Scientist: The target is MutT, a NUDIX-family 8-oxo-dGTP pyrophosphatase from Flavobacteriaceae: MKTLHIASVAIINPNKELLLVCKKNSEFYQLTGGKMQNGENDIETIIREAKEEIGLEIQPHQLTFLGSHQTKAVNEHNTMVHGYVYWLHLPYFFEPVIANEIDKFVWMNKNNYQEYSWAHLAKELVQPKWLSL

The starting nanobody, numbered sequentially along its chain, is: QVQLVESGGGLVQAGGSLRLSCTASGRISDTYAMAWFRQAPGKEREFLATVIWSTGKSYYMDSVKGRFTISRDKGKNTVYLQMDSLKPEDTAVYYCTAFHRGRLVPEYWGQGTQVTVSS

In silico complex, binder last:
């Protein structure tokens, strides 16, 4: 059993829709983010991953801590995830420029979110808080 | 470097229509988006709609979806806001902006054009 420490961002547009992304060869939609690298803290990880995955330049003060959570990874065998998640509320509509390992994205709303398979961290920690917005 | 000038504001009765224009003084890069904001007296500036400069794809706040249409004409360096079914609460100064799509802060702002909707 191994534990991955990841940092992720729950990105909310002005209509309160939540951005989730899906990696190539996966059916699970997840938050933008990834593994902490080489002395990075959680905010530094989010800034790097957001630029790499969706072409978004985030400043640290734009992030507000949402919470932390431990759960099973959806894409890796015998692996736990310890996630550190932040909110980012966008001041206008942003069109993701998906890149890296990301194949597609969706803006989740209250009418469509049940049509998709959510990664455990997103479903267990973020979805209930997002639905109460 | 780039200046944005809004026009087309004025007085209109409720239920009426107006078309705002915003012309840029210089070339807008394909990496940019254009947006409309408004500010009513005593209120914070409110985002309304965005158009992606390269593709023309548009996004709207739910509060104006179906009534307002954003569009652009690259040849004229102009973005438009068609406002239909206007209500007194749409009374505000309307601003156009330009920003790089990967950044969260508008780079350029117009001076604004007043829209007044009478009951």
């Amino acid at each position: 059993m191994k534990t991955l420490h990841i940092a992720s961002v729950a990105i909310i547009n002005p209509n309160k829709e939540l951005l989730l992304v899906c990696k190539k060869n996966s059916e699970f939609y997840q938050l933008t983010g990834g593994k902490m690298q080489n002395g990075e803290n959680d905010i530094e990880t989010i800034i790097r991953e957001a630029k790499e995955e969706i072409g978004l330049e985030i400043q640290p003060h734009q992030l507000t801590f949402l919470g932390s959570h431990q759960t099973k990874a959806v894409n890796e065998h015998n692996t736990m995830v310890h996630g550190y998640v932040y909110w980012l509320h966008l001041p206008y509509f942003f069109e993701p420029v998906i890149a890296n390992e990301i194949d597609k994205f969706v803006w989740m709303n209250k009418n469509n979110y049940q049509e998709y398979s959510w990664a455990h961290l997103a479903k267990e920690l973020v979805q209930p808080k997002w639905l109460s917005l | 470097q780039v200046q944005l000038v809004e026009s087309g504001g004025g007085l209109v009765q409720a239920g009426g229509s107006l078309r705002l224009s915003c012309t840029a003084s210089g070339r807008i890069s394909d990496t940019y988006a254009m947006a409309w904001f408004r500010q009513a007296p005593g209120k914070e500036r409110e985002f309304l709609a965005t158009v992606i400069w390269s593709t023309g794809k548009s996004y709207y706040m739910d509060s104006v979806k179906g009534r307002f249409t954003i569009s652009r004409d690259k040849g004229k360096n102009t973005v438009y806001l068609q406002m239909d079914s206007l209500k007194p609460e749409d009374t505000a100064v309307y601003y156009c902006t330009a920003f790089h799509r990967g950044r969260l802060v508008p780079e350029y702002w117009g001076q604004g054009t007043q829209v007044t909707v009478s009951s």

All structures and binding outcomes here come from computation, not measurement.

What do R101L and V105N, both in the binder's CDR3, do together?

Colleague: Predicted binding is essentially unchanged, so the parent sequence stays. R101 only grazes target F94, and leucine finds no steady partner. Position 105 trades a faint touch on target Y92 for one on Q62. Binder Y59 stops packing against target E95, and binder L104 loses a backbone hydrogen bond to Y92, without apparent cost.

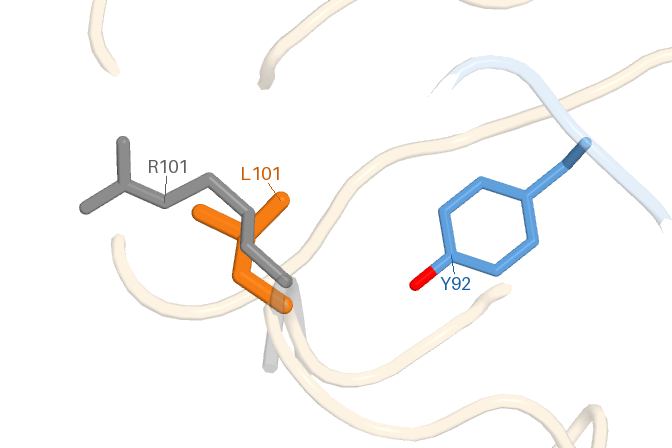
R101L is shown near target Y92, with the old side chain gray, the new one orange and target residues blue. Throughout, dashed lines are the polar contacts of just the one model drawn; only those that persist from model to model count as bonds in the text.

Scientist: What about R101F alone?

Colleague: This candidate is predicted to bind far worse. Although the arginine hardly meets the target, phenylalanine leaves the binder without a reliable pose. A rigid ring may be hard to accommodate here, but there are no trustworthy new contacts to check that against.

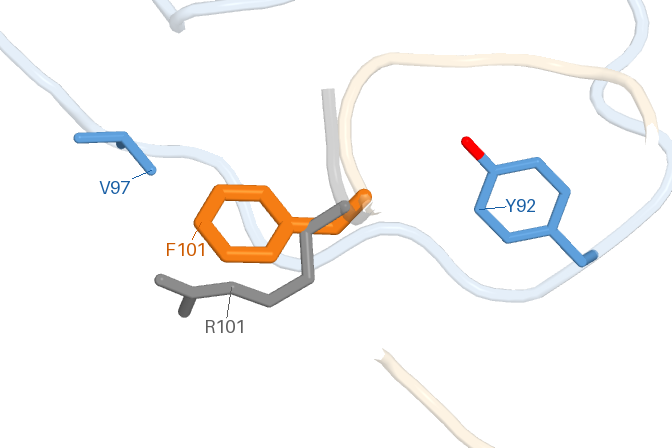
R101F is shown with target Y92 and V97.

Scientist: How does L104M, further along CDR3, fare?

Colleague: The predicted effect is negative. Leucine sits against target L56, Q62, L88 and L90, a largely hydrophobic patch, and its backbone hydrogen-bonds to Y92. Methionine keeps that packing and reaches P91, but the hydrogen bond goes, as does the packing of binder D62 on target N15. Those losses may outweigh the extra reach.

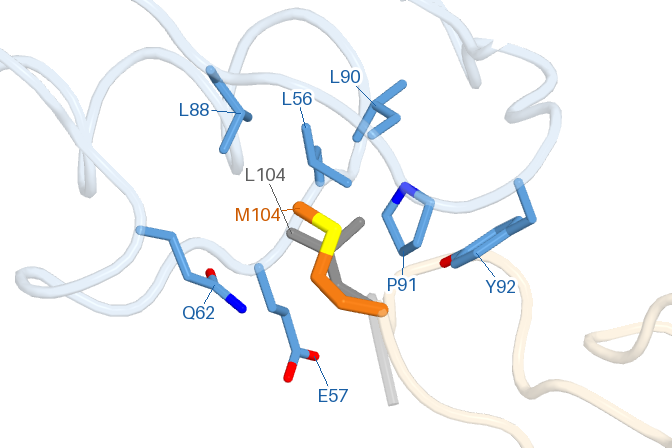
L104M is shown with target L56, Q62, L88, L90, P91 and Y92.

Scientist: And G102R, in the same loop?

Colleague: The modelled interface improves, and this candidate becomes the parent sequence. Glycine offers only a backbone-to-backbone hydrogen bond with target E57. Arginine preserves it, lies against target G55 and E57, and hydrogen-bonds to the G55 backbone. Binder P106 also settles onto target Y92, while binder R103 loses its backbone bond to that residue. The likely benefit is a side chain covering a target loop that glycine leaves bare.

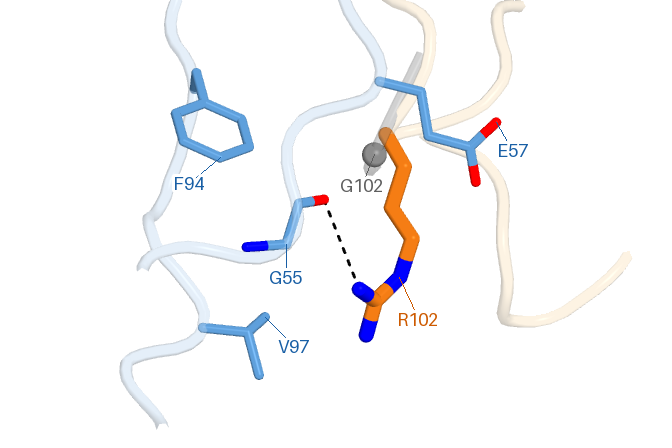
G102R is shown with target G55, E57, F94 and V97.

Scientist: With R102 in place, what does L104M do?

Colleague: It makes no real difference to predicted binding and is not kept. In this parent sequence, leucine rests on target L56, L90, P91 and F94, whereas methionine lies against Y92 and F94. The flexible chain seems to find alternative packing, a reminder that a substitution's effect can depend on its neighbours.

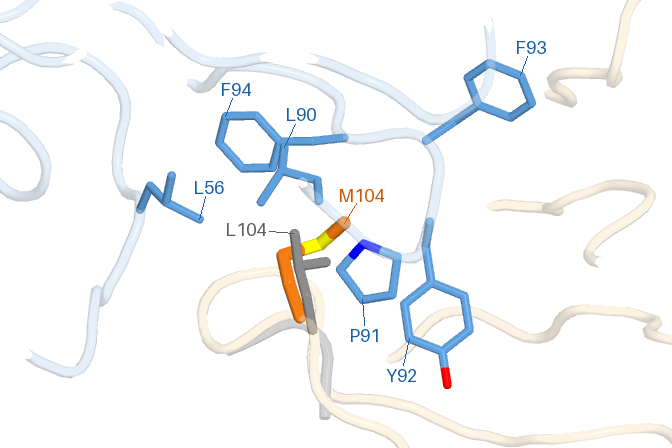
L104M is shown with target L56, L90, P91, Y92, F93 and F94.

Scientist: What happens with F99H, near the start of CDR3?

Colleague: It is expected to enhance affinity, and it joins R102 in the parent sequence. Both rings pack against target Y92. Binder R103 regains its backbone hydrogen bond to Y92, while framework M61 loses contact with target F93. A more polar ring may suit the tyrosine's surroundings, though the contacts at position 99 do not themselves explain the gain.

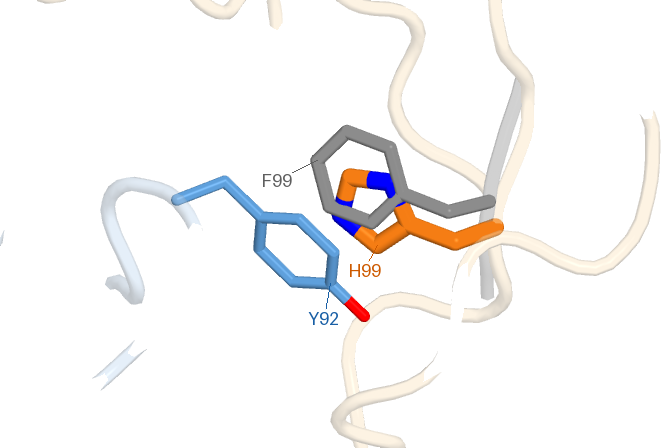
F99H is shown with target Y92.

Scientist: Suppose R101V and R102Y come together in CDR3?

Colleague: The result is a much poorer predicted binder. Valine still brushes target F94 but loses arginine's faint touch on E95. Tyrosine keeps the packing on target G55 and E57 and the backbone bond to E57, and binder M61 returns to target F93. Such similar contacts do not account for the drop. Losing two positive charges near target glutamates might matter, but neither substitution can be singled out.

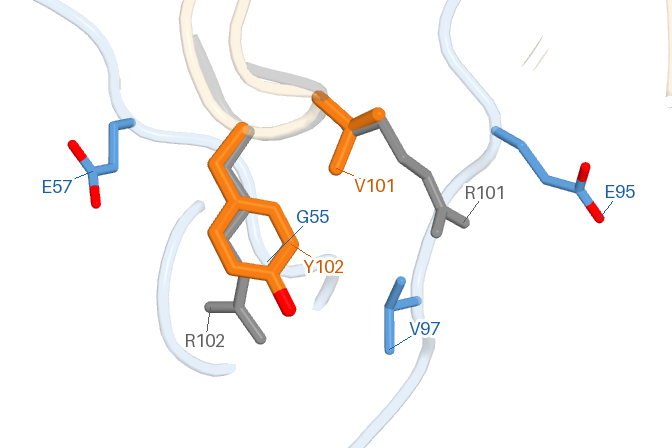
R101V and R102Y are shown with target G55, E57, E95 and V97.

Scientist: Over in CDR2, what comes of Y59I?

Colleague: The modelled interface deteriorates sharply. Tyrosine and isoleucine both pack against target F93, so the contact survives while its character changes. My inference is that a broad aromatic ring fits against that phenylalanine better than a short, branched chain. Isoleucine also lacks the hydroxyl that can reach target E95.

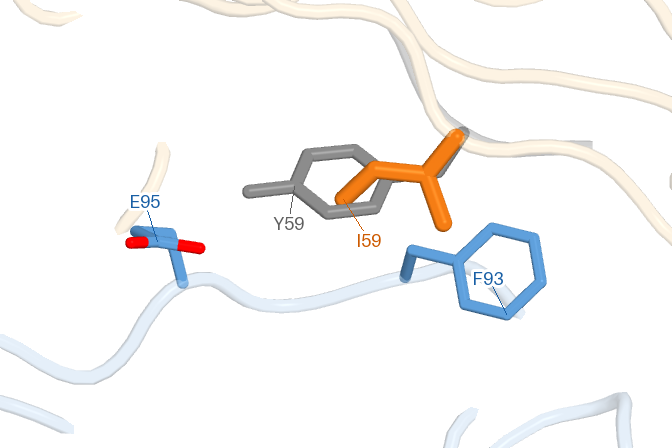
Y59I is shown with target F93 and E95.

Scientist: What is the effect of V105P in CDR3?

Colleague: It is expected to reduce affinity. Valine's backbone hydrogen-bonds to target Y92, while proline merely skims Y92 and Q62. Proline has no amide hydrogen to donate and restricts the backbone's shape. Since the earlier candidate with asparagine here holds level, that restriction seems a likelier cause than losing valine's side chain.

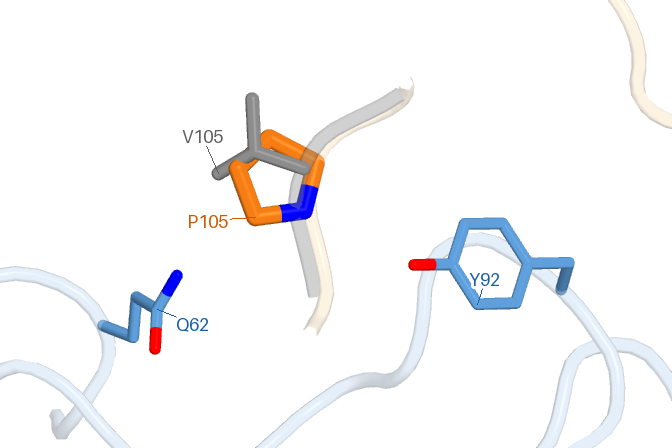
V105P is shown with target Q62 and Y92.

Scientist: And R101L by itself?

Colleague: The predicted effect is neutral, so R101 stays. Arginine lightly touches target F94 and E95, and leucine only F94. This position appears peripheral and its charge dispensable, although the phenylalanine result shows that it cannot take just anything.

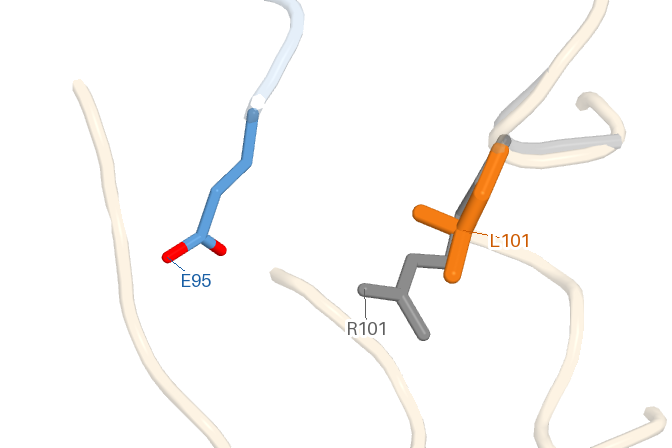
R101L is shown with target E95.

Scientist: How about I52L in CDR2 with L104Y in CDR3?

Colleague: Together they are predicted to bind much worse. L52 turns a glancing contact with target E95 into packing. Y104 adds packing on target Y92 but loses L56, and binder R103 gives up both its packing on target E57 and its backbone bond to Y92. Framework F37 and M61 gain contacts with target Y92 and F93, respectively. The larger ring may displace CDR3, but this pair alone cannot assign the blame.

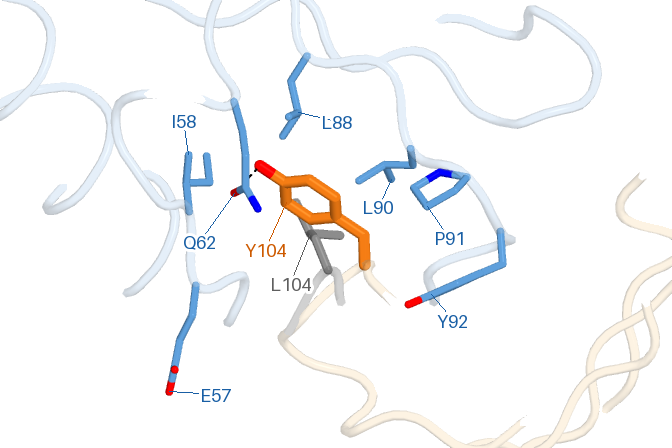
L104Y is shown with target E57, I58, Q62, L88, L90, P91 and Y92.

Scientist: What does R102L do?

Colleague: Predicted affinity holds steady, and the parent sequence keeps arginine. Leucine retains the backbone bond to target E57 and the packing on G55, with its other packing shifting from E57 to F94. This suggests that the advantage over glycine comes from covering the surface and does not require a positive charge.

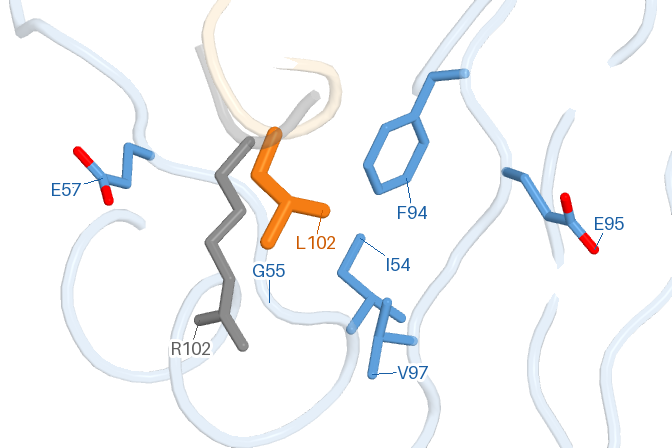
R102L is shown with target G55, E57, F94 and E95.

Scientist: And if the binder carries H99Y?

Colleague: It is neither a better nor a poorer predicted binder, so histidine remains. Tyrosine still packs on target Y92 and adds a hydrogen bond to the F93 backbone. Binder F37, T50 and I52 gain packing on target Y92, F93 and E95, respectively. However, binder R103 loses its backbone bond to Y92, and binder L104 leaves target Q62 and L88. Gains and losses appear to cancel, and either polar ring seems to suit this spot.

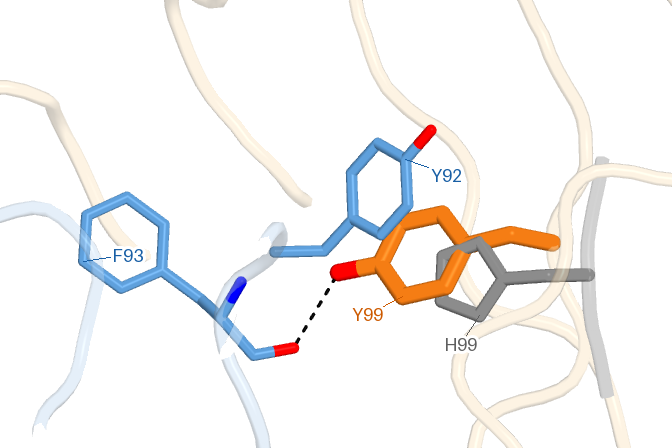
H99Y is shown with target Y92 and F93.

Scientist: What about K57T in the binder's CDR2?

Colleague: Predicted binding barely moves, and the substitution is not adopted. Lysine forms a salt bridge with target E95, which the short, neutral threonine scarcely reaches. The bridge evidently contributes little, perhaps because surface charges are already well satisfied by water.

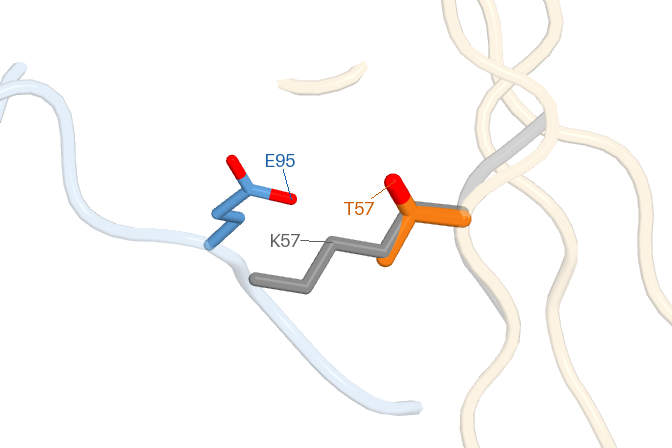
K57T is shown with target E95.

Scientist: How does L104Y do on its own?

Colleague: The predicted effect is strongly negative. Tyrosine keeps leucine's contacts with target L56, Q62, L88, L90 and P91, along with the backbone bond to Y92. It even adds packing on Y92 and a hydrogen bond to Q62, while binder K57 packs against target E95. These additions do not explain the decline; possibly the bulky, polar-tipped ring fits the patch awkwardly. L104Y alone is thus enough for a large drop like the one seen alongside I52L.

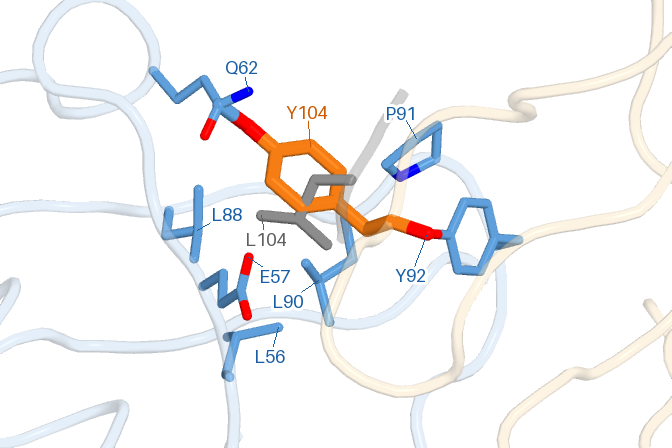
L104Y is shown with target L56, Q62, L88, L90, P91 and Y92.

Scientist: What follows from T50D and I52F, both in CDR2?

Colleague: This candidate is predicted to bind better, and both substitutions enter the parent sequence. Threonine only brushes target Y92 and F93, whereas aspartate packs against F93 and hydrogen-bonds to its backbone, as a carboxylate can with an exposed amide. Phenylalanine packs on target E95, which isoleucine hardly reaches. Binder L104 loses its backbone bond to Y92. Two loose contacts become firmer, plausibly explaining the gain, but the credit belongs to the pair.

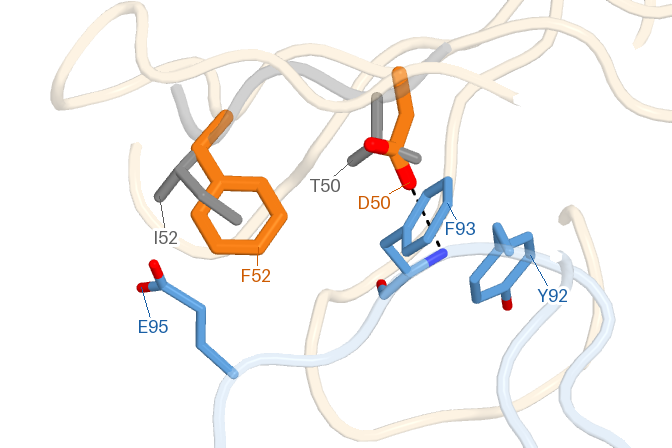
T50D and I52F are shown with target Y92, F93 and E95.

Scientist: And R102K with L104V in CDR3?

Colleague: They are expected to reduce affinity greatly and are not kept. Lysine holds the backbone bond to target E57 and packs against it, but loses arginine's packing and hydrogen bond at G55. The shorter valine still meets target L56, Q62 and L90 but no longer reaches L88 or P91. Thinner coverage at both sites may be responsible, though their shares cannot be separated.

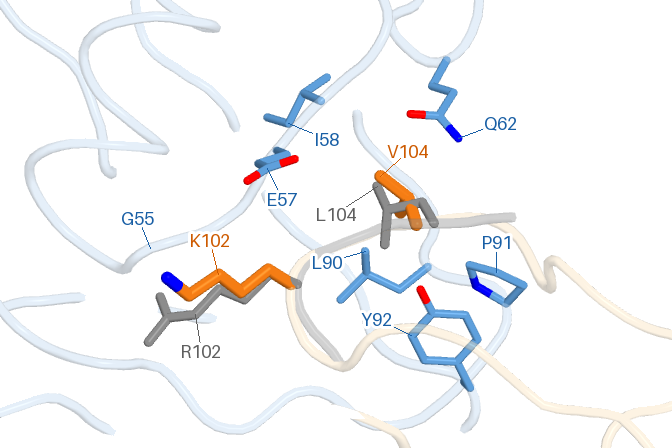
R102K and L104V are shown with target G55, E57, Q62, L90 and P91.

Scientist: Which design comes out best overall?

Colleague: The one carrying T50D, I52F, F99H and G102R, a far better predicted binder than the starting nanobody, with a confidently modelled interface: QVQLVESGGGLVQAGGSLRLSCTASGRISDTYAMAWFRQAPGKEREFLADVFWSTGKSYYMDSVKGRFTISRDKGKNTVYLQMDSLKPEDTAVYYCTAHHRRRLVPEYWGQGTQVTVSS

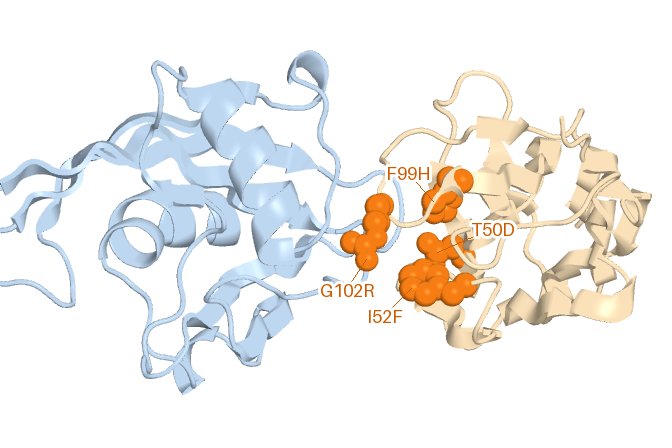
The whole final complex is shown with the target pale blue, the binder pale orange and side chains that differ from the start as orange spheres.

Scientist: So what does this target want from a binder?

Colleague: The predictions favor close coverage of the target loop containing Y92, F93 and E95. That means an aromatic tyrosine at binder position 59, a polar ring such as histidine or tyrosine at 99, and D50 together with F52. In the framework, F47 rests on target P14, Y92 and F93, M61 on P14, and Y60 and D62 hydrogen-bond to N15, although these positions are untested.

In CDR3, the predictions favor arginine or leucine at 102, covering target G55 while the backbone bonds to E57. The untested R103 forms a salt bridge with that same glutamate. Position 104 is best left as leucine, against target L56, L88 and L90, with methionine at most matching it. The charges on binder K57 and R101 appear individually optional.

The substitutions to avoid, by these predictions, are phenylalanine at 101, tyrosine at 104, proline at 105 and isoleucine at 59, along with the pairs R101V with R102Y and R102K with L104V. Throughout, side chains that fit the surface seem to matter more than simply adding contacts.